Redesigning a helical minibinder against a bacterial flavodoxin-like domain

The binder covered a patch where several loops of the target, a bacterial flavodoxin-like domain-containing protein, met the neighbouring helices. This surface mixed aromatic and aliphatic side chains with threonines, exposed backbone and positive charges. The binder, 64 residues long, approached it mainly with its first and third helices.

Target sequence: MKKILITYYSRTATTKKVAEILAEKLGADIEEIKDTVDRKGAKGYLISGRDATLRKLTVLEKSEKNLQDYDLAIIGTPIWSWNMSVPVRTYLHDHKGEFPEVAFFCTMGGSGDERAFREMGEIIGKQPVATLTLKTVEVVKNLAGERIDEFVGELN

Starting binder: DEFYDKLVDALEDFVDEKFDDNYEDEDEAVADFLDFLAEEKGIKGLTKKEKDLAKDMIYDILYN

The predicted pose of the binder on its target:
């Protein structure tokens, strides 16, 4: 039986919602990537987008799950200014060399998923076995079920 | 992208001056931003692609 960990960062709970649905459908363990920087509100978003464009890093709270206990790690990120979020970029750097087989998912307003997934794979030195891109509006309006089920099917 | 940079600068001012954290839906926030661009920044005659970019920025503030 494949042991799966889902890790994710979420500013406004949209990415978290997807992570929770995936965890239930896959019987996976789940862990939030927790940033020490507060990114709430419209001004928090603006700072976050600038930092993501500059490929800045942050300081994360310590992870409690050990990636080496799992056969598959699924990493989820919101897309900020066509990039992965700063906390997810940091997480990948902090745990380089520790990842098993990987899959990626993102939530985005419009675009940037292909670049983000490419850079995520480049940082960790692995290609994902599957990717899932969801528009934030699809998640908020509960319209993402079919795409989520397709992604789950690809992982079986 | 020179247009993208202009839009980011305008978005920063919009957030400071006009943005309402209590929008009832995203279409209202997008409309207000487009009005702000035209009335306060002189940014008019946007293509569909340019309007979609502005819309994506507002969606990300609200939801992402």
């Amino acid at each position: 039986m494949k042991k799966i960990l889902i890790t994710y960062y979420s500013r406004t709970a949209t990415t978290k919602k997807v992570a929770e649905i995936l965890a239930e459908k896959l019987g996976a363990d789940i862990e939030e990537i927790k940033d020490t920087v507060d990114r709430k509100g419209a001004k928090g978003y603006l700072i976050s987008g600038r930092d993501a464009t500059l490929r800045k890093l942050t300081v994360l709270e310590k992870s409690e799950k050990n990636l080496q206990d799992y056969d598959l790690a699924i990493i989820g990120t919101p897309i900020w200014s066509w990039n992965m979020s700063v906390p997810v970029r940091t997480y990948l750097h902090d745990h380089k060399g520790e990842f098993p087989e990987v899959a990626f998912f993102c939530t985005m307003g419009g675009s940037g998923d292909e670049r983000a997934f490419r850079e995520m794979g480049e940082i960790i030195g692995k290609q994902p076995v599957a990717t899932l891109t969801l528009k934030t509006v699809e998640v908020v309006k509960n319209l993402a079920g079919e795409r989520i089920d397709e992604f789950v099917g690809e992982l079986n | 992208d020179e247009f993208y940079d202009k839009l980011v600068d305008a978005l920063e001012d919009f957030v400071d001056e006009k943005f309402d954290d209590n929008y009832e839906d995203e279409d209202e926030a997008v409309a207000d931003f487009l009005d702000f661009l035209a009335e306060e920044k002189g940014i008019k005659g946007l293509t569909k692609k340019e309007k979609d970019l502005a819309k994506d920025m507002i969606y990300d503030i609200l939801y992402n």

All structures and binding effects described here were computed rather than measured. Each candidate was made from, and compared with, the best design so far, called the baseline. Changes always refer to the binder.

1. V8F, in helix 1, ranked higher than the starting design. The valine had made no lasting contact, whereas the phenylalanine reached target L46, probably extending the hydrophobic contact along that helix. Binder D56 also picked up a salt bridge to target K135. F8 joined the baseline.

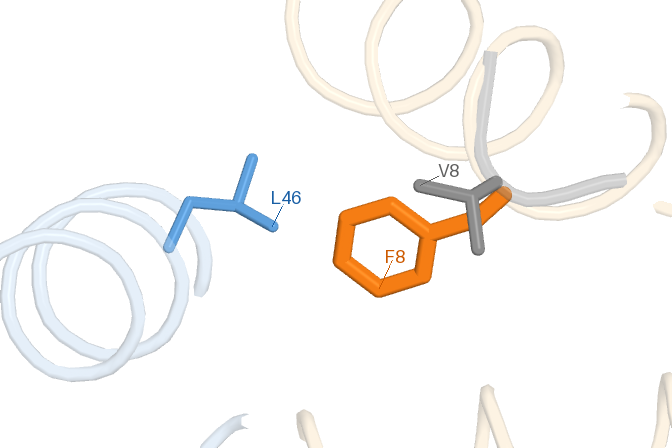
V8F beside target L46, with the old binder overlaid on the new pose, the old side chain gray, the new one orange and the target blue. In every panel, a dashed line is a polar contact in that particular model; some don't hold up in repeat predictions, and the text doesn't count them.

2. With E12D, D21M and I61G together, the modelled interface deteriorated. D12 in helix 1 gained salt bridges to target K43 and R50, but loop residue M21 lost the aspartate's hydrogen bond to the target's A42 backbone. G61 in helix 3 kept its backbone bond to target R11 while giving up packing against A42 and Y45. Those losses may have outweighed the new charge pairs.

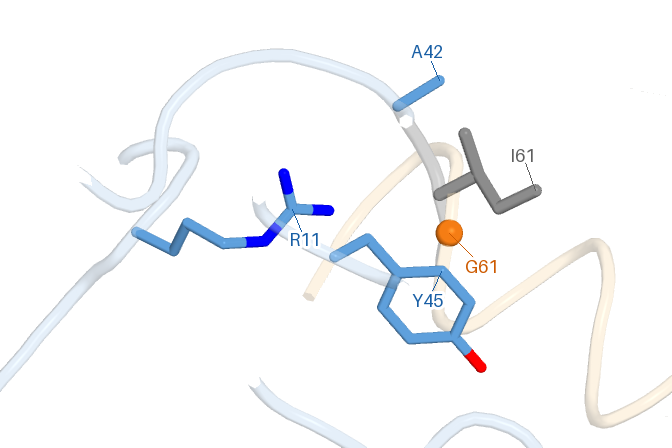
I61G with target R11, A42 and Y45.

3. D21V, D60W and N64F ranked far lower, and no reliable binding pose emerged. In the baseline, D60 in helix 3 had hydrogen-bonded to target R11, G109 and T136, while the terminal N64 bonded to T12, I79, W80 and T107. Large aromatics plausibly did not fit these polar sites, though D21V also removed the side chain that had bonded to target A42.

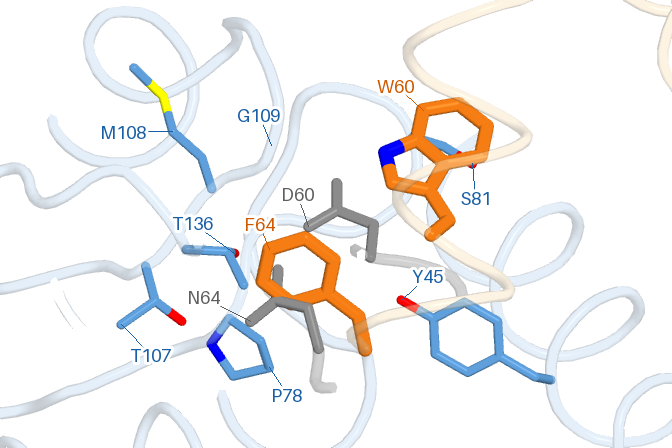
N64F and D60W with target residues including Y45, P78, T107 and G109.

4. Pairing D16E with D56L left the ranking about level. In helix 1, the longer E16 turned a glancing contact with target K43 into a salt bridge. In helix 3, L56 lost the bridge to target K135 and only grazed G109. The gain and loss may have cancelled, and neither change was kept.

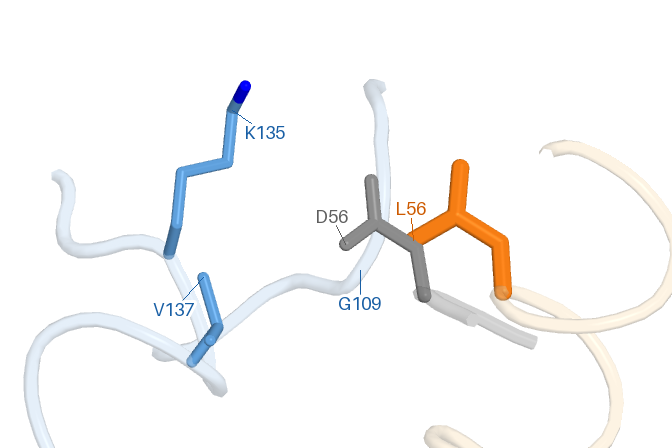
D56L with target G109, K135 and V137.

5. Y63F and N64D, at the binder's C-terminus, were expected to reduce affinity. F63 retained the tyrosine's backbone bonds to target T12 and T14 and its packing against V140. D64 formed a salt bridge with target R11 but lost the contacts with P78, I79 and T107. That makes N64D the likelier cause, since a carboxylate cannot donate hydrogen bonds to backbone carbonyls as an amide can.

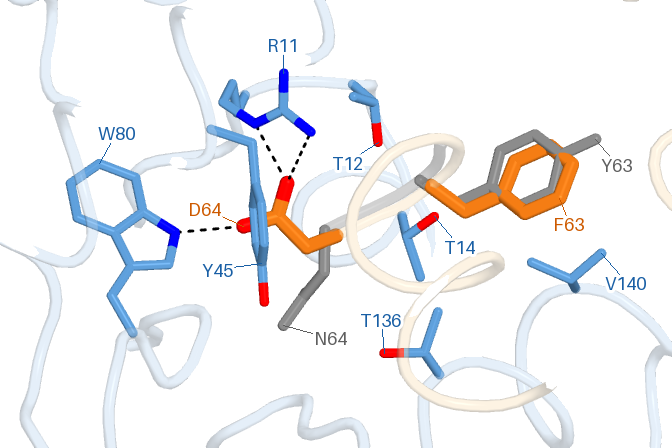
N64D and Y63F with target residues including R11, T12, T14, W80 and V140.

6. I61Y alone made the modelled interface deteriorate sharply. Like the isoleucine, the tyrosine bonded through its backbone to target R11 and lay against A42 and Y45, so its own contacts did not explain the drop. Elsewhere, binder F19 lost target A42 and binder Y59 lost V140, suggesting that the larger ring disturbed how the binder sat.

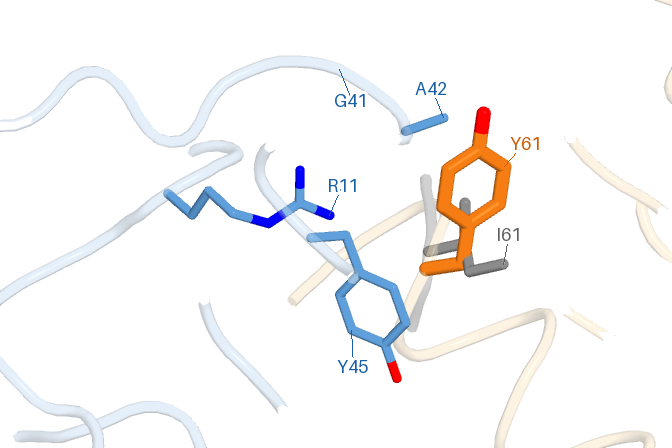
I61Y with target R11, G41, A42 and Y45.

7. E12P, in helix 1, ranked about the same. The proline kept little of the glutamate's contact with target L46, and binder F8 shifted from L46 to target S81 and W82. Proline usually strains a helix, so the new packing may have offset a cost. The baseline kept E12.

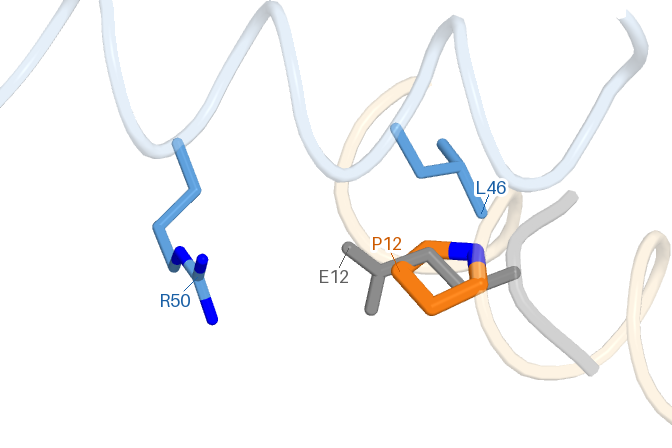
E12P with target L46 and R50.

8. Y59V, in helix 3, was expected to enhance affinity. The tyrosine had rested on target V137, V140 and K141, hydrogen-bonding to the lysine, while the valine sat against T136 and V137. A compact side chain may have let the binder settle better, since binder Y4 gained a hydrogen bond to target S81 and binder L11 gained packing against L46. V59 was carried forward.

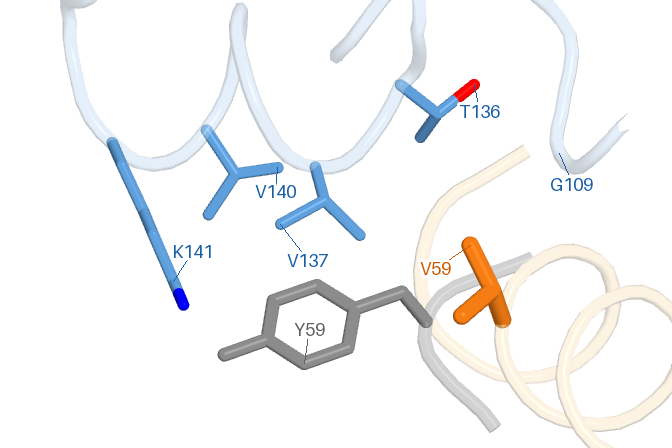
Y59V with target G109, T136, V137, V140 and K141.

9. The L62G candidate ranked lower. Both residues merely brushed target R11 and T12, but binder E26 lost its salt bridge to target K141, and binder V59 lost V137. The effect was probably indirect, with glycine weakening helix 3 or its packing within the binder.

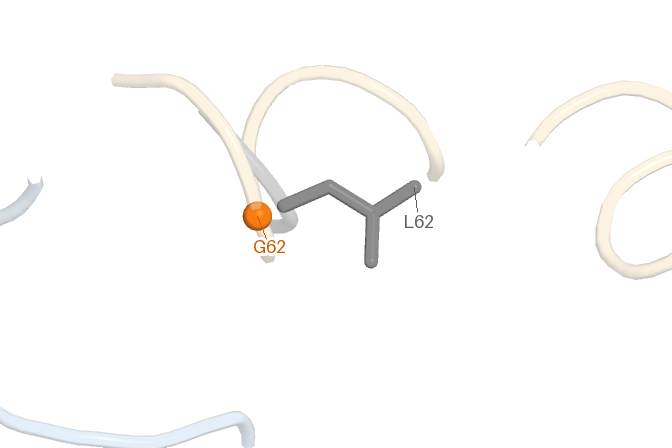
L62G, with no target residue near enough to be drawn.

10. I61E combined with N64Y ranked far lower and could not be placed on the target with confidence. One change put a charge where isoleucine had covered target A42 and Y45. The other put a bulky ring where asparagine had bonded to target I79, T107 and T136. Either could have been responsible.

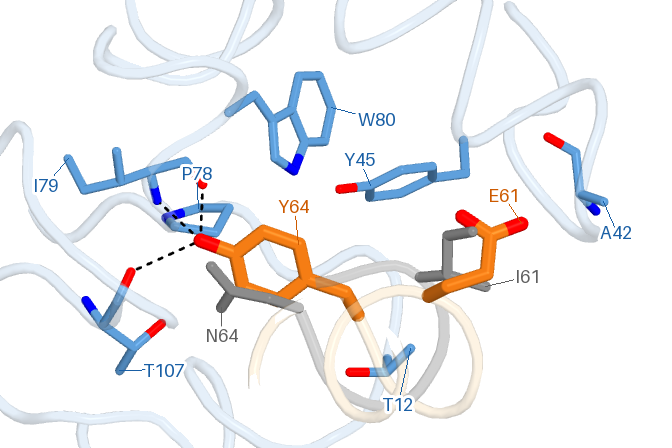
N64Y and I61E with target residues including A42, Y45, I79 and T107.

11. D1F, L11G and N64S were expected to reduce affinity greatly. The N-terminal F1 lost a marginal contact with target W82, and G11 in helix 1 gave up most of the packing against target L46. Of the asparagine's network, S64 kept only a backbone bond to target W80, presumably being too short for the rest. Hydrophobic and polar contacts went together, so their shares could not be separated.

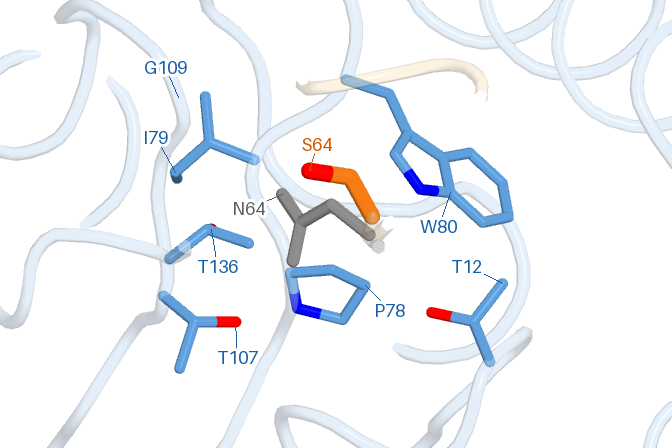
N64S with target residues including T12, P78, I79, W80 and T107.

12. The modelled interface improved with D20S, K55Y and D60G. Loop position 20 made no steady contact before or after, and Y55 in helix 3 came only lightly against target G109 and V137. G60 kept the backbone bond to target R11 but shed the aspartate's contacts with Y45 and G109. Meanwhile, binder L53 reached target W82 and binder D56 bonded to the G110 backbone. Removing a crowded carboxylate may have let the helix sit closer, although no change was tested alone. All three entered the baseline.

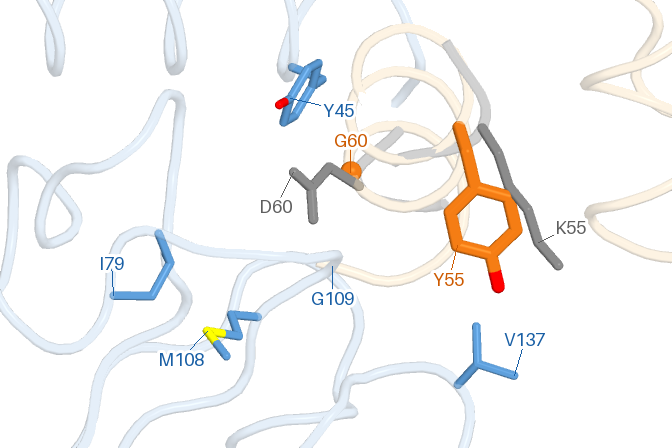
D60G and K55Y with target Y45, I79, M108, G109 and V137.

13. D52G made no real difference to the ranking. Neither residue at this helix 3 position held a contact with the target, and no other contacts shifted. D52 stayed.

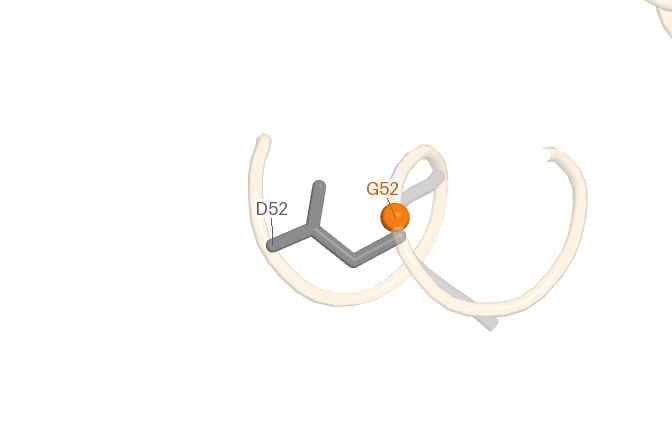
D52G, which has no target residue close enough to show.

14. Y4S with L11W, both in helix 1, ranked far lower. S4 lost the tyrosine's contacts with target S81 and W82. W11 reached target Y45 as well as L46, but binder F8 came off L46 and binder N64 lost packing against target T107. The tryptophan may have crowded its neighbours while the serine left W82 less covered.

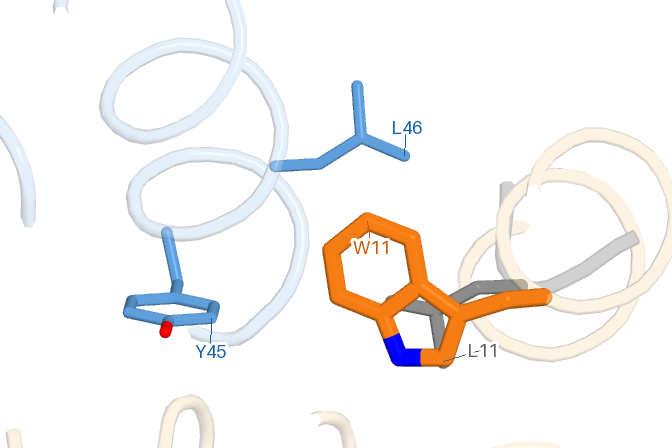
L11W with target Y45 and L46.

15. Under Y4Q and V59E, the modelled interface deteriorated. Q4 still lay against target W82 but no longer contacted S81. E59 kept target V137 and lost T136, and binder N64 lost its hydrogen bond to that threonine. A carboxylate probably suited this partly hydrophobic spot less well than valine, though Y4Q may have contributed.

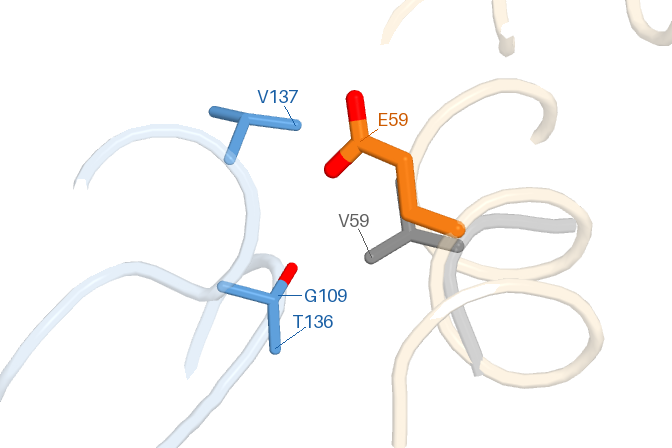
V59E with target G109, T136 and V137.

16. Y4K plus M57L was expected to enhance affinity. K4 kept contact with target W82, but lost S81 and brought a like charge near R115. In helix 3, the methionine had only skimmed target Y45, whereas L57 nestled against S81 and W82. Binder D56 also gained packing and a hydrogen bond with W82. Better coverage of this tryptophan seemed the likeliest explanation, but neither change was isolated. Both were kept.

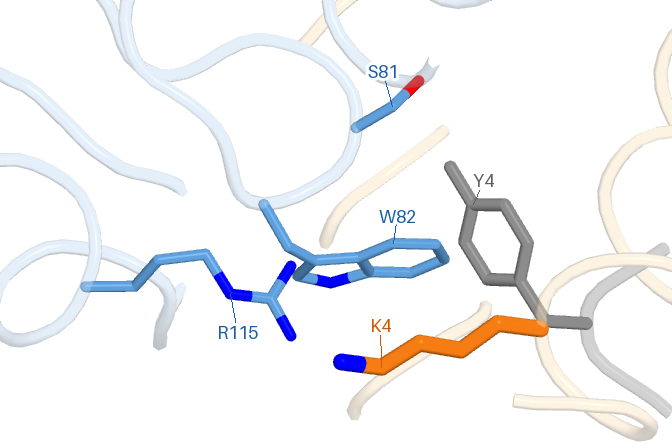
Y4K with target S81, W82 and R115.

Candidate 16 was the best design overall, ranking far higher than the start with a confidently predicted interface. It carried Y4K, V8F, D20S, K55Y, M57L, Y59V and D60G.

Final binder: DEFKDKLFDALEDFVDEKFSDNYEDEDEAVADFLDFLAEEKGIKGLTKKEKDLAYDLIVGILYN

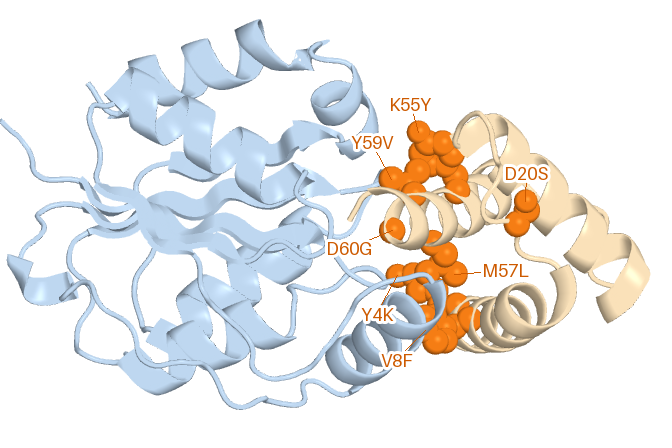
The final complex, with the target pale blue, the binder pale orange and the side chains that differ from the start as orange spheres.

For this target, the predictions favor a C-terminus that hydrogen-bonds into the loops, flanked by well-fitted hydrophobic contacts. Binder N64 supplied a small amide for target I79, T107 and T136, while the backbone of binder residues 60, 61, 63 and 64 engaged target R11, T12, T14 and W80. Every candidate replacing N64 ranked lower, although each carried other changes.

Around that network, the models favor phenylalanine at binder position 8 and leucine at 11 over target L46, isoleucine at 61 against A42 and Y45, and compact valine at 59 beside T136 and V137. With less direct evidence, they favor leucine at 57 against target W82 and glycine at 60. Acidic binder residues 9, 12 and 26 complemented target R50 and K141, but added salt bridges did not reliably help. The predictions argue against tyrosine at 61 and glycine at 62 and, more tentatively, against large aromatics at 11, 60 or 64 and acids at 59 or 61.